# Tuning a minibinder against a Microbacterium DUF4440 protein

The starting design is a small helical binder of 64 residues, set against a DUF4440 domain-containing protein from an unclassified Microbacterium.

Target, possibly one domain of the protein: MPDIHDARTAAADESEDAAAAHEPDDELRESLRARESALHSPAVRGDAAALDRILHQDFREIGRSGRLWTRSAIIGALVAEERGAAPEETRDWTIERLGRRHALLTYTISGASGASRHSSLWEHDGLEWRLRFHQGTYITPTP

Starting binder: MGISKEAFAKLSPEQQEEFIQEVVELVKRANGGEELTDEEIAEVREAVANGPRPEYREDYRRFQ

In silico complex, binder last:
Amino acid sequence: MPDIHDARTAAADESEDAAAAHEPDDELRESLRARESALHSPAVRGDAAALDRILHQDFREIGRSGRLWTRSAIIGALVAEERGAAPEETRDWTIERLGRRHALLTYTISGASGASRHSSLWEHDGLEWRLRFHQGTYITPTP
Amino acid sequence: MGISKEAFAKLSPEQQEEFIQEVVELVKRANGGEELTDEEIAEVREAVANGPRPEYREDYRRFQ
């Protein structure tokens, strides 16, 4: 996704939307996986400015507990928490473009609390892709 | 800025409030500098103070 041409008119925004709509799926998949993975990094999760750039202004998350979290609550929780040492393992990635400005990611995280499946909806706002919605769901442990 | 839930619980009430206010200021900056509503501030306070409940602890911890 070429996003270096910000600050353009509405016509420029439509051109970026058209480019995003025609971006090869493999390139989009790599770009969105990288953006999603950045949210897993300790450096990003402790950085309110980085979170502001990644999270859509209307972002919400349903936690693995079923609790609905607002954007402000999630940023507050992330910047307040003590950082872990290493990232969790991720696997089973699927990245599907749903339209010109939307993509759905799903994947599995394995870690100390067990495994969970995650879904993320990404939305292009005319300048860049931002995370619009995320939900995690615990996987029932296998003995 | 981060703090463990256990360390937070051991802070004095005054230290807890200072930490919460620092988090609120960071969230204000992430919200474009706009003041948070009273409801948003209450949500941040709850996330900081009540995150220790086991059922919510891992909701946002994808990293450890």

The binder's second and third helices rest against the target helix running from Arg71 to Ala80. Its fourth helix and tail reach the target's Arg64–Ser65 loop and the neighbouring strands.

All structures and binding effects here are computed, not measured. Each mutant is made from the best binder so far, called the parent, and compared with it.

## p.Val23Leu/p.Arg62Leu

Val23, in helix 2, touches target Gly76 and Ala80, while Arg62, in the tail, pairs with target Glu61 and hydrogen-bonds to His134. Can leucine serve at both?

Predicted binding is weaker, and no reliable pose emerges. Losing the salt bridge is a plausible cause, though crowding at position 23 could also contribute.

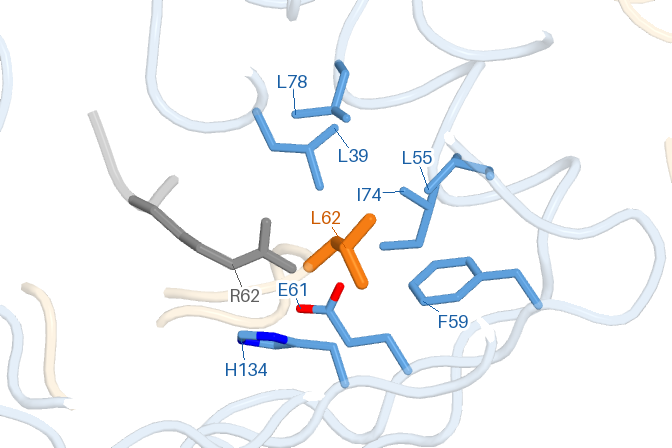
The p.Arg62Leu mutant laid onto the parent's pose near target Glu61 and His134, with the old side chain gray, the new one orange and target residues blue. In every panel, a dashed line is a polar contact in that particular model; some don't hold up in repeat predictions, and the text doesn't count them.

## p.Ala30Phe/p.Phe63Tyr

What do bigger side chains do at Ala30, which nestles against target Ala48, Asp52 and Ile75, and Phe63, which meets target Leu39, His40 and Arg45?

The mutant underperforms in silico, with no dependable placement. A ring may not fit at position 30, but the two mutations cannot be separated.

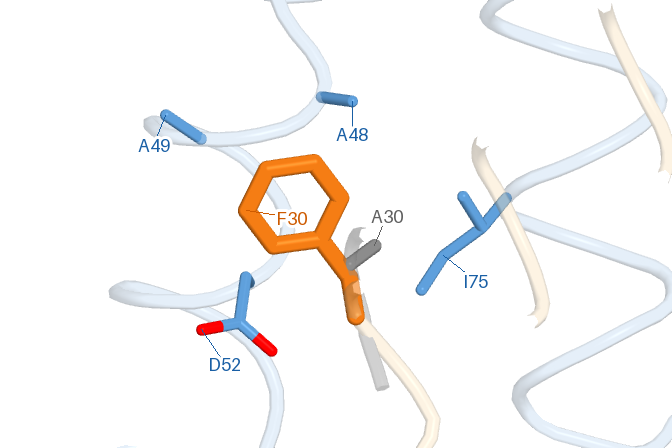
p.Ala30Phe beside target Ala48, Asp52 and Ile75.

## p.Tyr60Phe

Tyr60, in helix 4, lies against target Trp69, Ala77 and Leu78. Does its hydroxyl matter?

Predicted affinity rises without it, making this the new parent. Phe60 keeps target Trp69 and Ala77 and trades Leu78 for Ile74, suggesting that the ring does the main work in this hydrophobic patch.

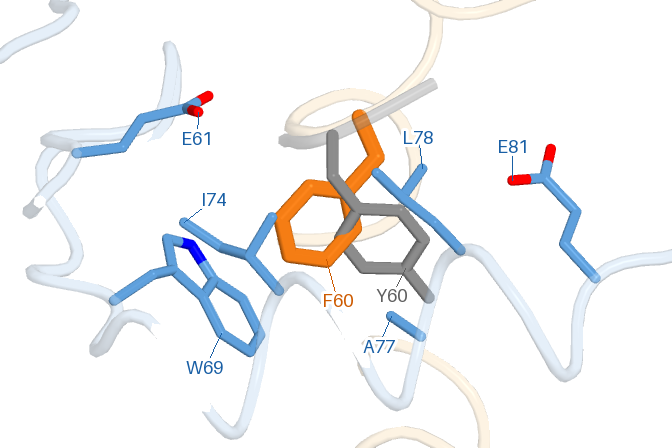
p.Tyr60Phe among target Trp69, Ile74, Ala77 and Leu78.

## p.Ala30Lys/p.Glu43Ser

Ala30's backbone hydrogen-bonds to target Arg71, and Glu43, in helix 3, bonds to target Thr70. How do lysine and serine compare?

The modelled interface deteriorates. Lys30 still meets target Ala48 and Ile75, but neither hydrogen bond survives. Serine is probably too short to replace glutamate, and only brushes target Thr70 and Ala73.

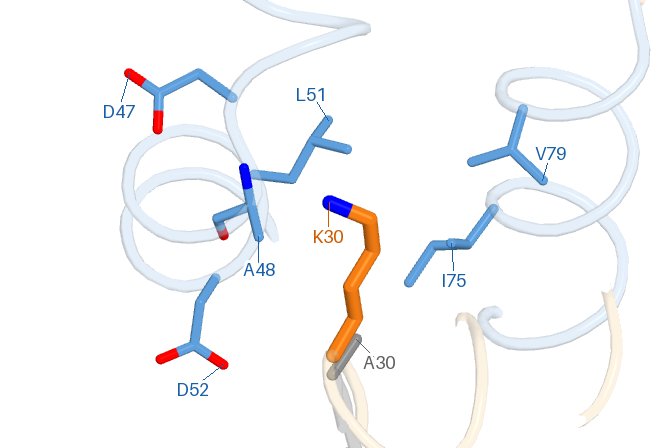
p.Ala30Lys near target Ala48, Asp52 and Ile75.

## p.Asp38Pro/p.Val44Ala/p.Pro54Glu

Val44, in helix 3, touches target Ser72, whereas Asp38 and Pro54 make no lasting target contact. What comes of changing all three?

Predicted binding is stronger, and all three are carried forward. Ala44 only grazes the target, but binder Val23 gains target Val79, and binder Leu26 gains target Gly46 and Ala48. The helices may settle differently, though no single mutation can be credited.

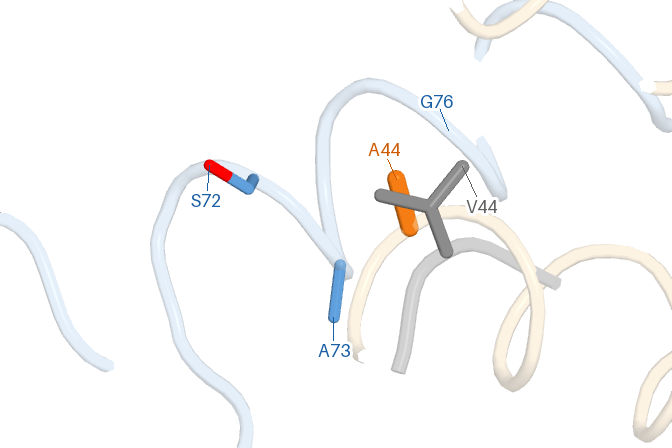
p.Val44Ala facing target Ser72, Ala73 and Gly76.

## p.Met1Phe/p.Ala30Val/p.Asp59Thr

Met1 touches target Val79, Ala30 sits by target Ala48 and Ile75, and Asp59, in helix 4, hydrogen-bonds to target Arg64, Ser65 and Trp69. Can bulkier or branched residues stand in?

Predicted affinity falls sharply. The pose shifts, Val30 loses target Ile75 and Arg71, and Thr59 merely skims target Tyr138, while Phe1 keeps target Val79. The loss of the aspartate's bonds is a likely contributor.

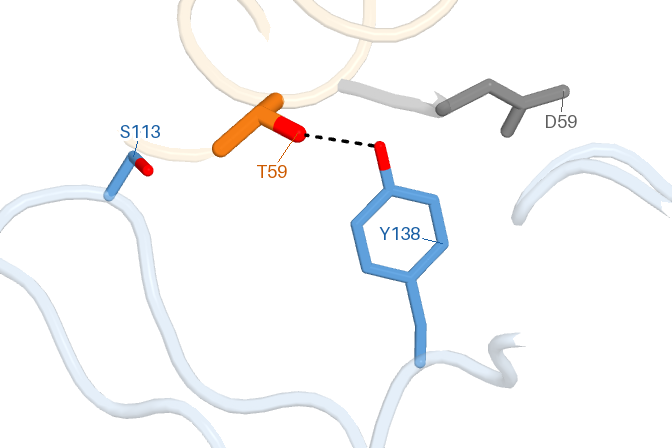
p.Asp59Thr near target Ser113 and Tyr138, with the parent laid onto the new pose.

## p.Asn50Gly

Asn50, in helix 3, has no regular partner on the target. Is it free to become glycine?

The mutation is predicted to impair binding severely. Gly50 has no regular partner either, so contacts do not explain this. Glycine's flexibility may destabilize the helix.

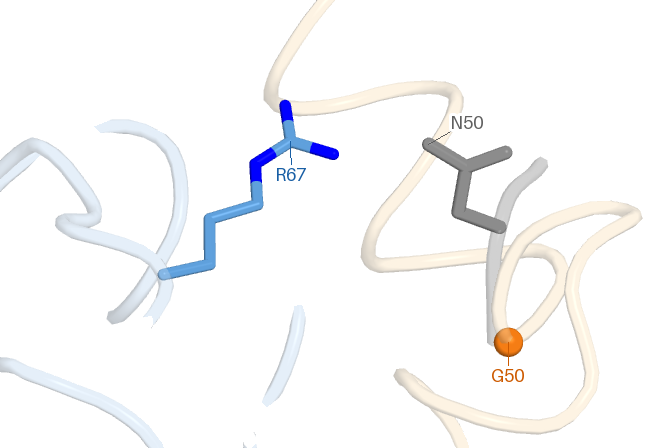
p.Asn50Gly shown with target Arg67.

## p.Val23Ala/p.Phe60Tyr

Val23 now touches target Gly76, Val79 and Ala80, and Phe60 touches target Trp69, Ile74 and Ala77. What if the first shrinks and the second regains its hydroxyl?

This pair outperforms in silico and becomes the parent. Ala23 hardly reaches the target, while Tyr60 adds target Leu78 and Glu81, and binder Glu58 gains a salt bridge to target Arg64. Since phenylalanine won earlier, the preferred ring may depend on its surroundings, or the gain may come from Ala23.

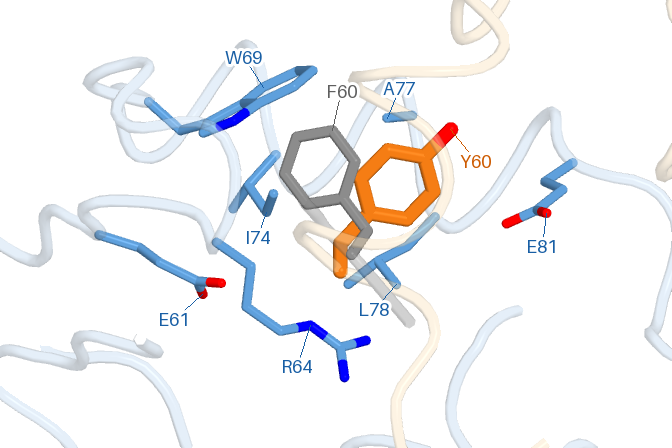
p.Phe60Tyr among target Trp69, Ile74, Leu78 and Glu81.

## p.Glu58Asp/p.Asp59Asn/p.Arg62Tyr

Glu58 and Asp59 hold the target's Arg64–Ser65 loop, and Arg62 pairs with target Glu61. Can this cluster be rebuilt?

Predicted binding is far weaker. In a shifted pose, Asp58 only brushes the target, Asn59 loses steady contact, and Tyr62 sits by target His40 and Arg45. Both salt bridges are gone, which probably loosens this end.

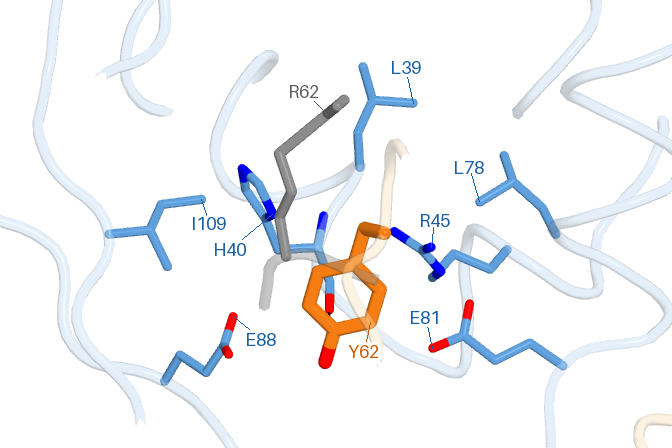
p.Arg62Tyr near target Leu39, His40 and Arg45.

## p.Val27Leu

Val27, in helix 2, rests on target Ser72 and Ile75. Is there room for one more carbon?

Apparently not: predicted affinity drops steeply, and the binder's placement becomes uncertain. Leucine may be too long for this meeting of two helices.

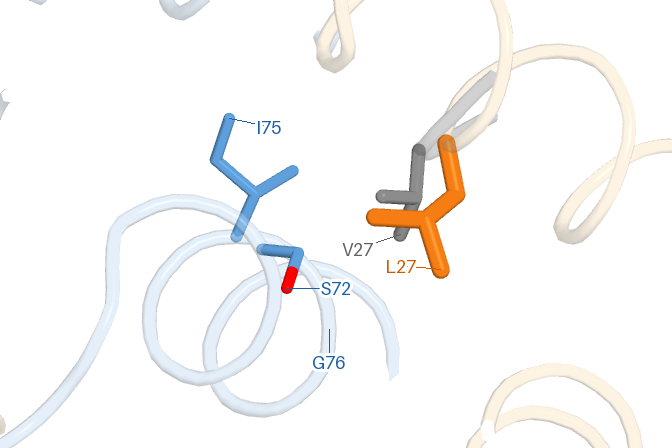
p.Val27Leu against target Ser72, Ile75 and Gly76.

## p.Arg29Lys/p.Glu58Asp/p.Asp59Asn

Arg29, in helix 2, just grazes target Ala48, while Glu58 and Asp59 grip the target loop. How do conservative swaps fare with Arg62 left in place?

The mutant underperforms in silico. Lys29 stays peripheral, Asp58 takes over bonds to the loop, and Asn59 bonds to target Glu61, Ile62 and Arg64. These plentiful contacts apparently do not make up for the original arrangement and its salt bridge to target Arg64.

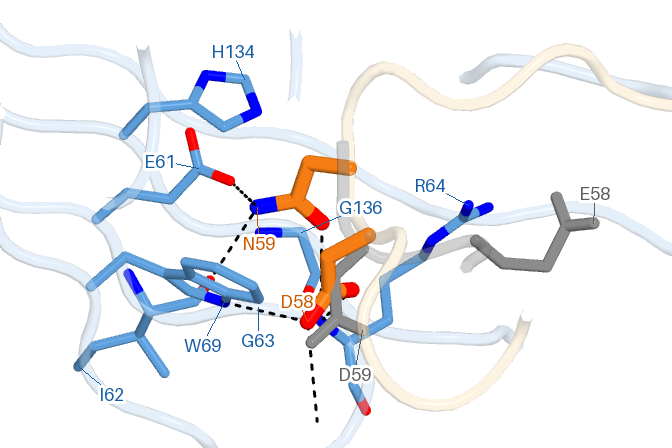
p.Glu58Asp/p.Asp59Asn near target Glu61, Arg64 and Trp69.

## p.Glu43Leu/p.Ala47Leu

In helix 3, Glu43 hydrogen-bonds to target Thr70 and Ser72, and Ala47 touches target Ala73. Would a more hydrophobic face suit?

The modelled interface deteriorates badly. Leu43 meets target Ala73 and Leu47 meets target Gly76 and Ala77, but the glutamate's bonds vanish, and binder Ile3 and Phe19 lose target Ala80. The added bulk may push the helices apart.

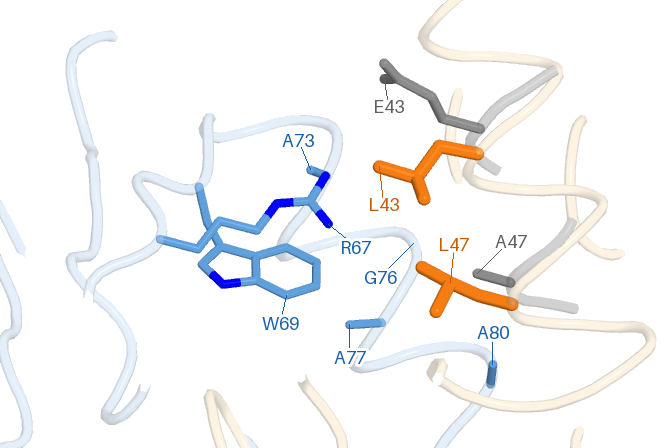
p.Glu43Leu/p.Ala47Leu near target Ala73, Gly76 and Ala77, with the parent laid onto the new pose.

## p.Val27His/p.Glu58Asn

Val27 leans on target Ser72 and Ile75, and Glu58 pairs with target Arg64 while lying near the like-charged target Glu88. What do histidine and neutral asparagine bring?

Predicted binding is much weaker, with no trustworthy pose. Histidine may crowd position 27, as leucine seemed to, and asparagine cannot form the salt bridge.

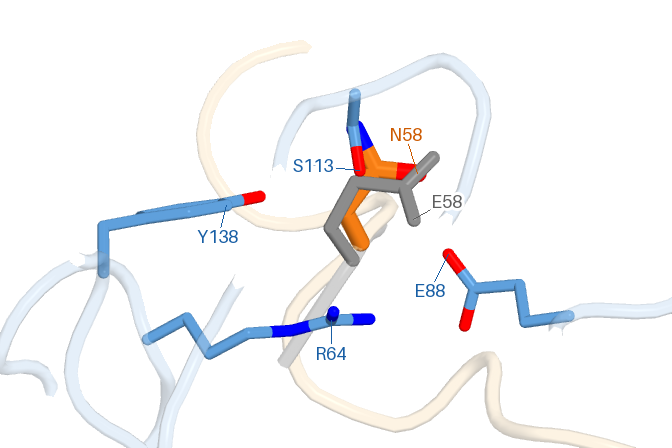
p.Glu58Asn near target Arg64, Glu88 and Ser113.

## p.Asp59Leu

Asp59 hydrogen-bonds to target Ser65, Trp69 and the loop backbone. Can a nonpolar residue of similar shape replace it?

Predicted affinity falls. Leu59 makes only glancing contact with target Glu61 and Arg64. Changed alone, this position points to the value of the carboxylate's hydrogen bonds.

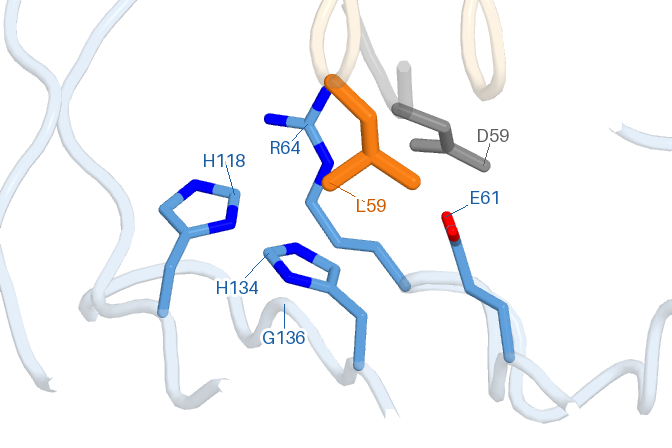
p.Asp59Leu near target Glu61, Arg64 and His134, with the parent laid onto the new pose.

## p.Phe63Trp/p.Gln64Glu

At the binder's tip, Phe63 touches target His40 and Gln64 touches target Pro87. Do a larger ring and a negative charge make a difference?

Predicted binding is essentially unchanged, and the parent stays. Trp63 moves to target Arg45, Ala85 and Ala86, and Glu64's backbone bonds to target Ser113. The tip seems able to swap one set of contacts for another.

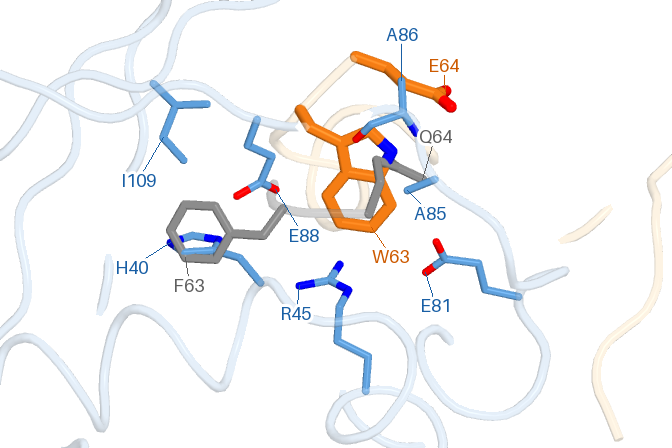
p.Phe63Trp/p.Gln64Glu near target His40, Arg45 and Ala86, with the parent laid onto the new pose.

## p.Ala30His/p.Ala47Asp

Ala30 sits against target Ala48 and Ile75, and Ala47 against target Ala73. Can these sites take polar side chains?

The pair is predicted to impair binding heavily, and no convincing pose is found. Both mutations put larger, polar groups against nonpolar residues, so either could be responsible.

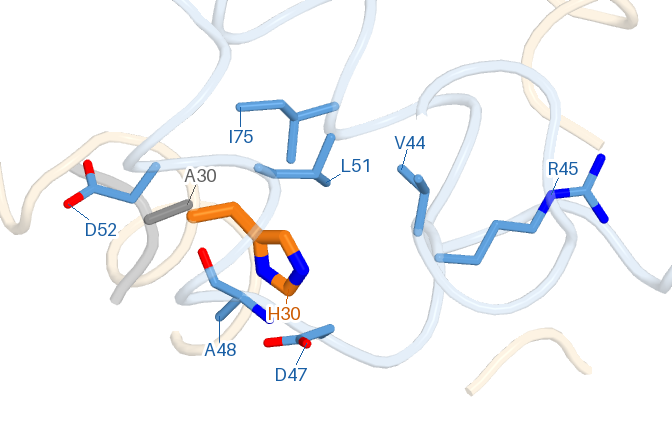
p.Ala30His near target Ala48, Leu51, Asp52 and Ile75.

## What this target wants

The best design is the parent produced by p.Val23Ala/p.Phe60Tyr. It differs from the start by p.Val23Ala/p.Asp38Pro/p.Val44Ala/p.Pro54Glu, and its predicted binding is far stronger, with a confidently modelled interface.

Final binder: MGISKEAFAKLSPEQQEEFIQEAVELVKRANGGEELTPEEIAEAREAVANGPREEYREDYRRFQ

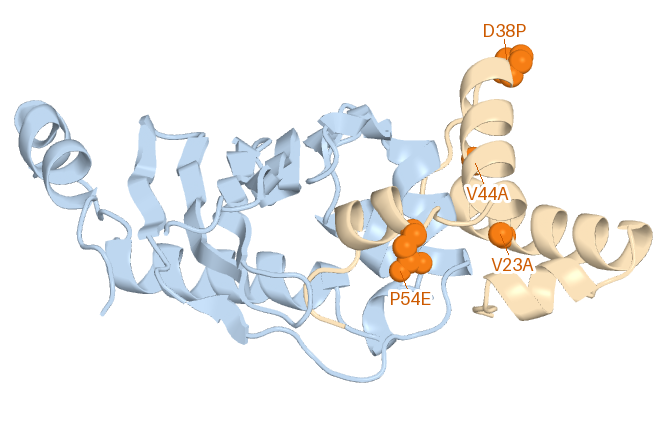
The final complex, with the target pale blue, the binder pale orange and side chains that differ from the start as orange spheres.

Along the target's Arg71–Ala80 helix, the predictions favor compact binder side chains: valine at 27 and alanine at 23, 30, 44 and 47, although the alanines were only tested alongside other mutations. Binder position 60 suits an aromatic ring against target Trp69, Ile74 and Ala77.

The predictions also favor keeping the binder's polar anchors: Glu43 for target Thr70 and Ser72, Glu58 for target Arg64, Asp59 for the target's Arg64–Ser65 loop and Trp69, and Arg62 for target Glu61 and His134. The last two binder residues appear more forgiving.

The changes to avoid, by these predictions, are added bulk where the helices meet, loss of the charged anchors, and glycine at binder position 50, even though it makes no steady contact with the target.